Scientist: A phenylalanine on a target helix, with an arginine right beside it, faces two helices of our 89-residue minibinder. The target is a Replication protein A C-terminal domain-containing protein from Methanobrevibacter.

Target sequence: MINITRNEEVVLNQIKIYAIEYPEGVPVNILRKELGFHEYDLVHILEELQDKGLVVFKDNTAQLSESEKEINTVNSKKDLEELELNQKEKDSYKLIQELVDDRNLVSKYTLEGHLLYGDLELSNFRMYHIILSLQNKGLLKSIDKDDGEYYLLVE

Starting binder: SPELTPEQRRQKAEIERIAAEALDILMRIMAGEDLEKLLEMAKEVDARLDALAPKAPAFKDEVKELEEDLDHLLQKARIMIYKEREARQ

Predicted starting complex, target first:
């Protein structure tokens, strides 16, 4: 079992996500911009991860080591999805619970109107991002009916 | 706004176009369109905002908000692609 700090875990998880776009290693400047670290601090974290055998850091790029690729397959799913609902997502979920009928349905018009023009002060983009987040977590589903579009609150 | 210079009006219009494109990409993600293509499109929109940001100090707050929204959009797309590829294993 390898002990890593929170900052090391954040960096490691971001390297996993970037492996899609950068299979041979993510450039340090891209990691720095995404995570908001100063370059010196990020380089230090990457050197620590390399010393622990989790990352290959060379040529100003970083990628997972072979041993971390094996471990990562089992554990990464939970870490990538399990960002706690932020407060606006929690408040939106509660509002949905209040608005649904006995079938757990609320019309698209009704829900989006309350999200955009209610107390949450959401933009269109942020409202739809929240809806997508709830759908990806299996809490909400879009349903088309003869009389319009609805959201289903999934138990 | 009625008191913007011509250059500021062009910058505001470009910011609004970038925001509209970001929203369009999000809606297409929700519709189940090709995630890898949509990620590349989002990166292009983000690059346009990055190029605009230092030239548009009058819109600093709007640019910051849009940068945050684009960062969230990109990260969401990346995670969804990762999970889709894992599901094929």

Colleague: That pair is the target's Phe125 and Arg126, followed by Tyr128, His129 and Leu132. None of these binders has been made or assayed, so every structure and outcome here is computed.

Scientist: The first trial is Ile79→Phe, in the binder's third helix, where isoleucine touches the target's Ile17. What happens?

Colleague: It is predicted to weaken binding greatly, so the start remains the reference. The mutant has no reliably placed complex. The ring may be too bulky, but there are no contacts to check that against.

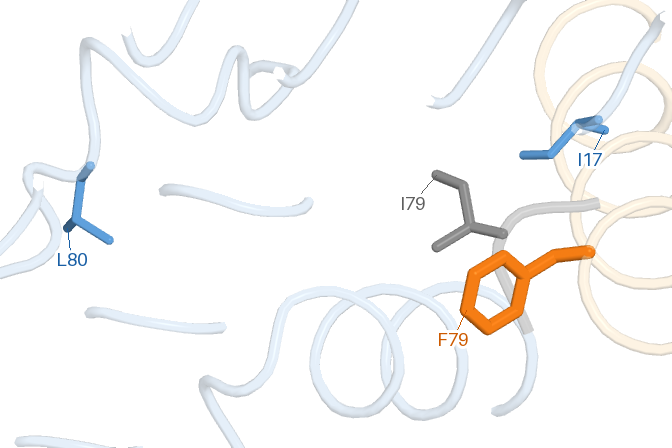
Ile79→Phe near target Ile17 and Leu80, with the old side chain gray, the new one orange and target residues blue. These views use one predicted model apiece and draw its polar contacts as dashes; the text counts only contacts that most of the models share.

Scientist: What about His72→Leu, on the same helix? The histidine lies against the target's His129.

Colleague: It outperforms the start in silico and becomes the reference. Leucine keeps His129 and also reaches Arg126, probably because a nonpolar side chain fits well between the ring and the arginine's hydrocarbon stem. Binder Tyr82 picks up target Lys16, while some neighboring contacts with Phe125 and Arg126 lapse.

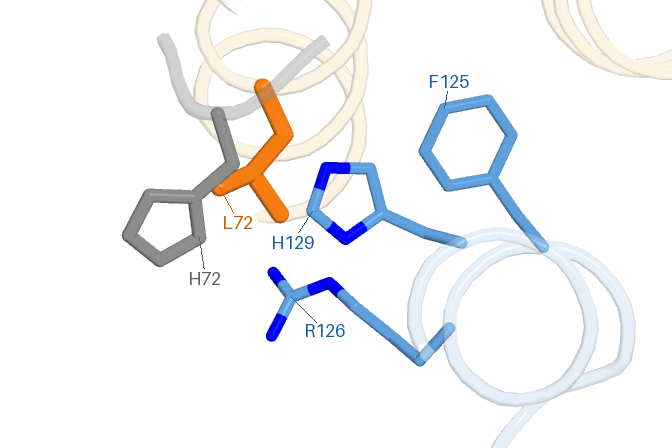
His72→Leu with target Phe125, Arg126 and His129.

Scientist: Then take Tyr82→Arg, replacing the ring that now meets Lys16.

Colleague: Predicted binding is about the same, and the reference stays. Arginine finds no lasting partner, and the binder shifts, losing links to the target's Glu21 and Gln14. Those contacts seem dispensable.

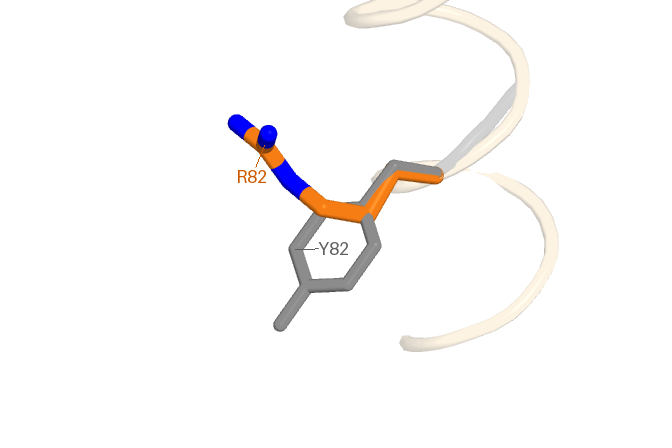
Tyr82→Arg, with the old binder overlaid on the new pose and no target residue near enough to draw.

Scientist: Suppose Tyr82→Arg comes with Lys76→Asp. That third-helix lysine touches the target's His129 and Leu132 and hydrogen-bonds to Ser133.

Colleague: The pair is predicted to strengthen binding, and both mutations join Leu72 in the reference. Asp76 hydrogen-bonds to His129 and still touches Leu132. The binder shifts, again leaving Glu21 and Gln14. Its Arg82 forms a salt bridge with target Asp51, and its Lys83 hydrogen-bonds to the backbone of Asn136. Since Arg82 alone makes no difference, Asp76 probably drives the gain, though it may need the arginine.

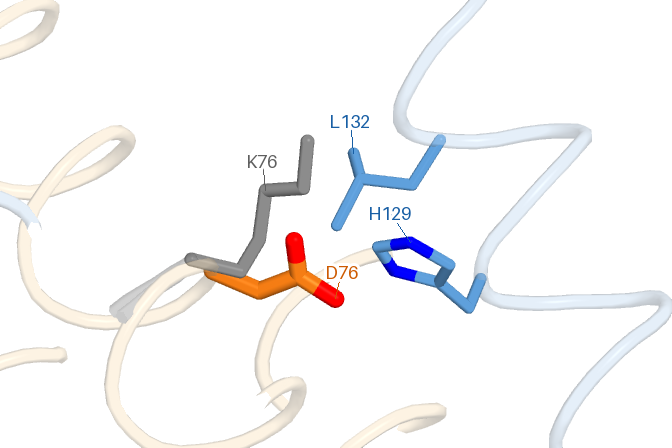
Lys76→Asp with target His129 and Leu132, the old binder overlaid on the new pose.

Scientist: In this pose, Leu72 touches the target's Leu85, Arg126 and His129. How does Leu72→Ser fare?

Colleague: It underperforms in silico by a wide margin. Serine retains only His129, and the binder's neighboring Leu73 loses Phe125. A small polar group probably leaves the space that leucine fills empty.

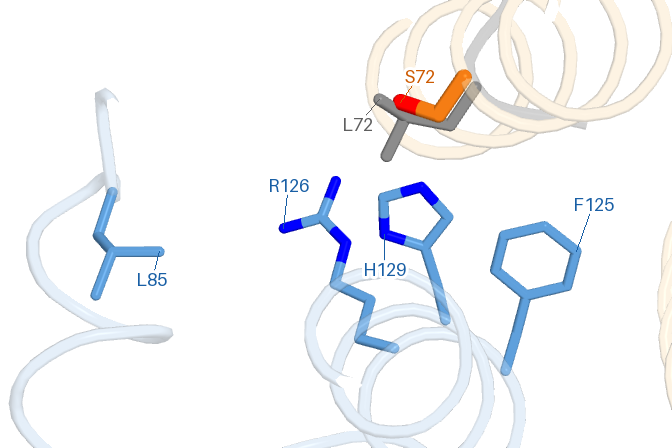
Leu72→Ser with target Leu85, Phe125, Arg126 and His129.

Scientist: Next is Leu26→Tyr with Asp71→Tyr. Leu26, on the first helix, rests against the target's Phe125, Tyr128 and His129, and Asp71 forms a salt bridge with its Lys69.

Colleague: Together they are predicted to weaken binding sharply. Tyr26 adds Leu132, but the pose moves, and Tyr71 lies against target Glu34, with the salt bridge gone. Crowding at 26 or the lost charge could be responsible, and this trial cannot separate them.

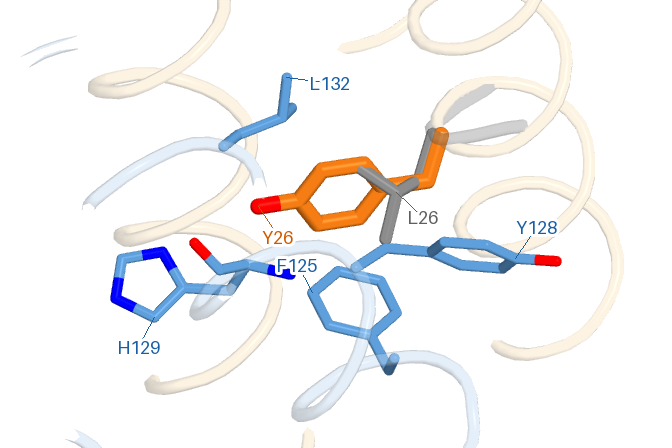
Leu26→Tyr with target Phe125, Tyr128, His129 and Leu132, the old binder overlaid on the new pose.

Scientist: And Gln75→Leu with Lys83→Glu? Both are on the third helix, where Gln75 grazes the target's Asp51 and Lys83 holds the Asn136 backbone.

Colleague: This design underperforms the reference in silico. Neither new residue keeps a stable contact. Glutamate cannot donate a hydrogen bond as lysine does, which may explain the loss, although leucine could contribute.

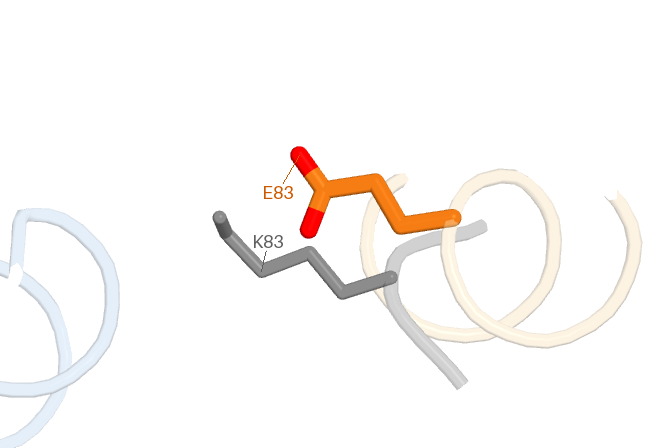
Lys83→Glu, with the old binder overlaid on the new pose and no target residue within drawing range.

Scientist: What does Leu26→Phe do by itself, in that spot against Phe125, Tyr128 and His129?

Colleague: The mutation is predicted to weaken binding severely. Phenylalanine keeps those neighbors and adds Leu132, while binder Leu72 loses Arg126. I infer that the ring is too large and disturbs the fit nearby, which could apply to tyrosine too. Touching more of the target does not guarantee a better design.

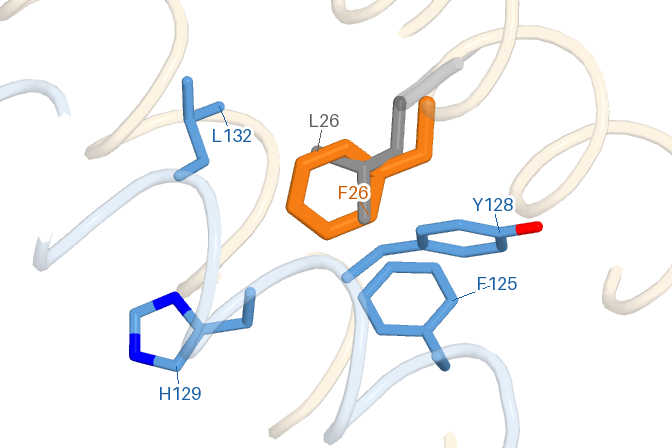
Leu26→Phe with target Phe125, Tyr128, His129 and Leu132.

Scientist: Consider Asp76→Gln with Arg82→Glu. The aspartate hydrogen-bonds to the target's His129, and the arginine pairs with its Asp51.

Colleague: In silico, the combination underperforms. Gln76 touches Leu132 but drops the hydrogen bond, and Glu82 has no regular partner, as one might expect of an acid offered to Asp51. Either loss could account for the result.

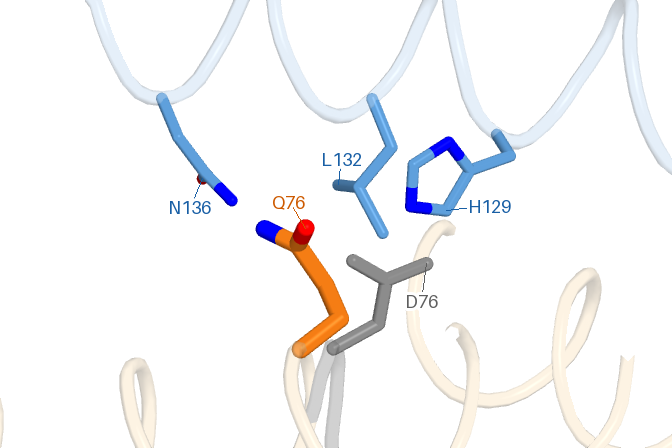
Asp76→Gln with target His129, Leu132 and Asn136.

Scientist: How about Asp69→Leu and Arg78→Asn, also on the third helix? Asp69 touches the target's Phe125 and forms a salt bridge with Arg126, while Arg78 lies against its Asp51 and Gly53.

Colleague: They are predicted to weaken binding. Leu69 touches Phe125 and Arg126 but cannot pair with the charge, and Asn78 reaches only Asp51. Binder Glu65 takes up a salt bridge with Arg126, apparently without making up the difference. Neither mutation can be blamed individually.

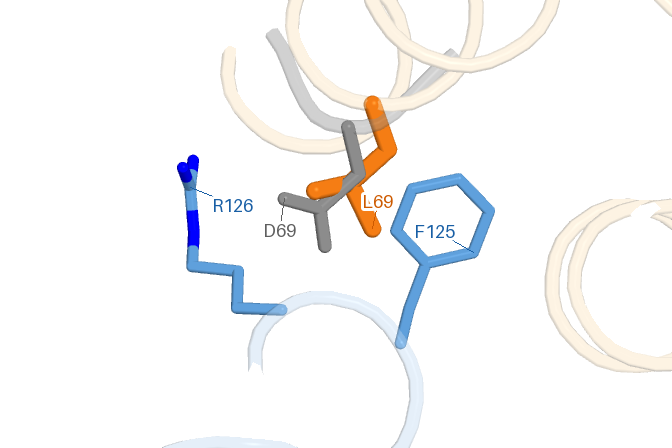
Asp69→Leu with target Phe125 and Arg126.

Scientist: Now Leu26→Gln alone. What comes of replacing the leucine among Phe125, Tyr128 and His129 with an amide?

Colleague: It underperforms in silico, though less heavily than phenylalanine. Glutamine hydrogen-bonds to the Phe125 backbone and still touches that residue and Tyr128, but loses His129. The bond probably does not repay burying a polar group among rings. The position seems to select for both size and nonpolar character.

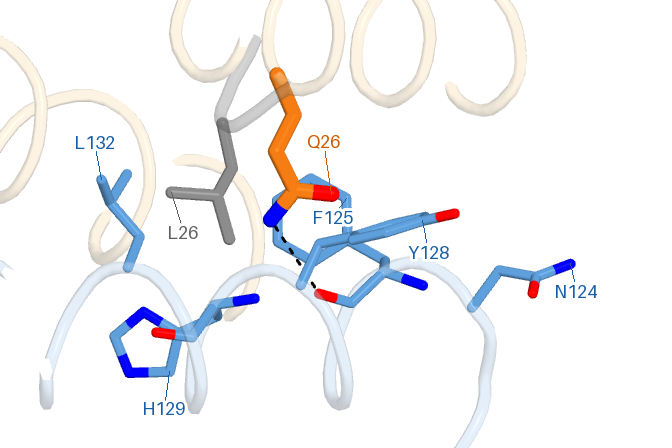
Leu26→Gln with target Asn124, Phe125, Tyr128, His129 and Leu132.

Scientist: Another trial combines Ala19→Gly with Asp76→Glu. Ala19, on the first helix, has no consistent target contact, and Asp76 meets His129 and Leu132.

Colleague: These mutations are predicted to weaken binding. Glu76 keeps both partners, touches Ser133 and hydrogen-bonds to Asn136, which binder Lys83 no longer rests against. Gly19 stays out of contact. The longer acid may displace Lys83, or glycine may loosen its helix, but the contacts do not settle it.

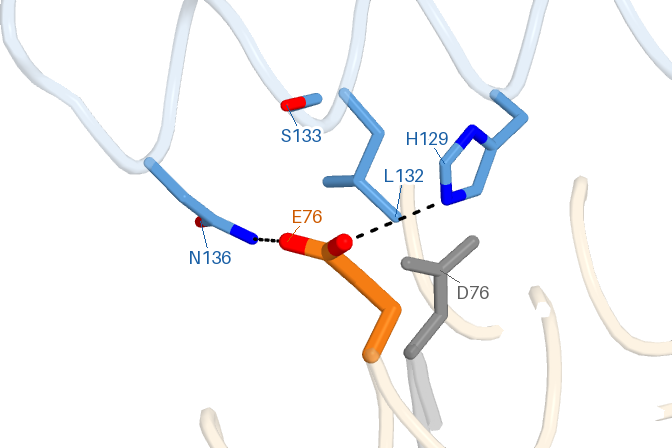
Asp76→Glu with target His129, Leu132, Ser133 and Asn136.

Scientist: What of Glu68→Asp? That third-helix glutamate forms a salt bridge with the target's Arg126.

Colleague: Predicted binding is essentially unchanged, so the reference keeps glutamate. The shorter Asp68 leaves Arg126 and hydrogen-bonds to the backbone of target Met1. Perhaps that compensates, or binder Asp69 is partner enough for the arginine.

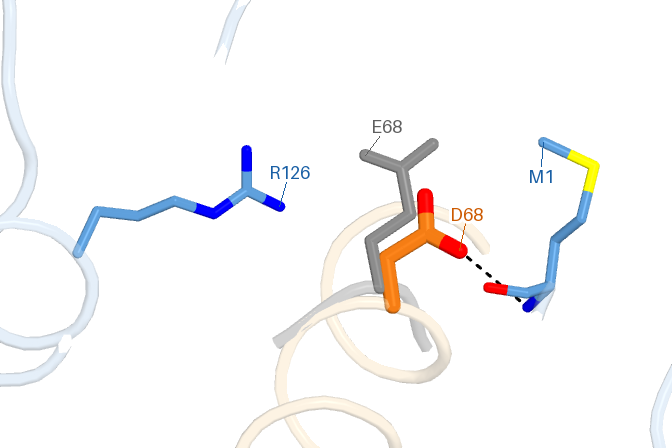
Glu68→Asp with target Met1 and Arg126.

Scientist: Take Met30→Trp with Arg78→Tyr. Met30, on the first helix, nestles against the target's Tyr128, Ile131 and Leu132, and Arg78 meets Asp51 and Gly53.

Colleague: The design falls far behind, underperforming badly in silico. Trp30 keeps Ile131 and Leu132 and hydrogen-bonds to Gln135, but loses Tyr128. Tyr78 makes no persistent contact. A rigid ring may fit worse than flexible methionine, though removing arginine from beside Asp51 could matter as much.

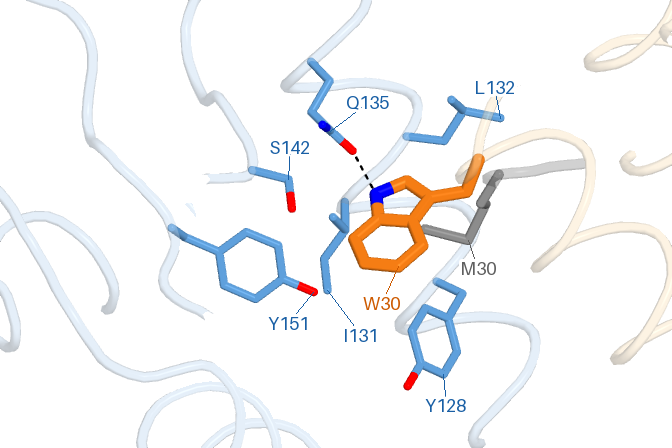
Met30→Trp with target Tyr128, Ile131, Leu132, Gln135, Ser142 and Tyr151.

Scientist: And Leu23→Ser with Leu72→Pro? Leu23, on the first helix, touches the target's Asn124 and Phe125, and Leu72 meets Leu85, Arg126 and His129.

Colleague: That pairing is predicted to weaken binding drastically. Ser23 only brushes Phe125, and Pro72 hardly reaches His129. Both remove nonpolar bulk, and proline probably distorts the helix as well, though their shares are unknown.

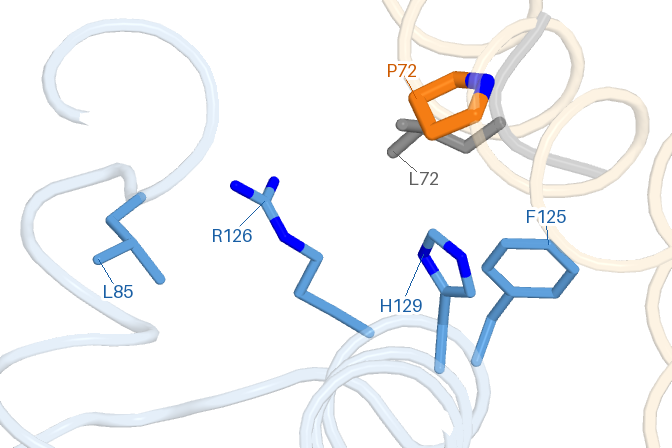
Leu72→Pro with target Leu85, Phe125, Arg126 and His129.

Scientist: Which design is best overall?

Colleague: The one carrying His72→Leu, Lys76→Asp and Tyr82→Arg. It far outperforms the start in silico, and its interface is predicted with confidence.

Final binder: SPELTPEQRRQKAEIERIAAEALDILMRIMAGEDLEKLLEMAKEVDARLDALAPKAPAFKDEVKELEEDLDLLLQDARIMIRKEREARQ

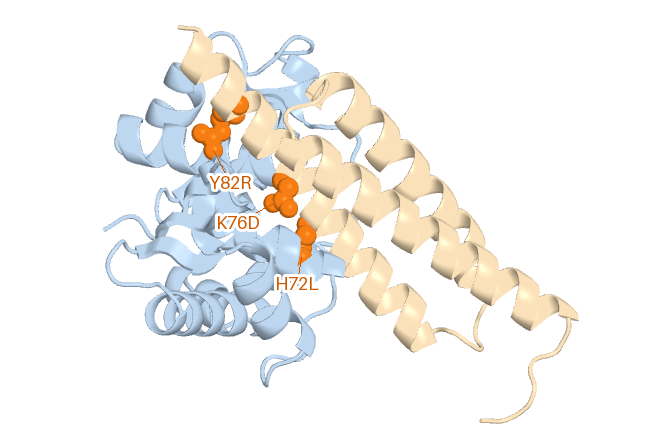
The whole final complex, with the target pale blue, the binder pale orange and side chains that differ from the start as orange spheres.

Scientist: So what does this target want from a binder?

Colleague: The predictions favor medium-sized nonpolar side chains along the target helix from Phe125 to Leu132. The clearest cases are the binder's Leu26 and Leu72, each tested alone. Leu23, Met30, Leu73 and Met80 complete that surface, with less direct evidence.

Around it, they favor matched polar partners: a short acid at binder position 76 for target His129, Asp69 for Arg126, Asp71 for Lys69, Arg78 and Arg82 near Asp51, and Lys83 for the Asn136 backbone. These preferences come from paired mutations and are less certain. Position 68 accepts either acid.

They argue against aromatic rings or glutamine at 26, serine or proline at 72 and, at least in the starting pose, phenylalanine at 79. More tentatively, avoid tryptophan at 30 and charge reversals at 82 and 83.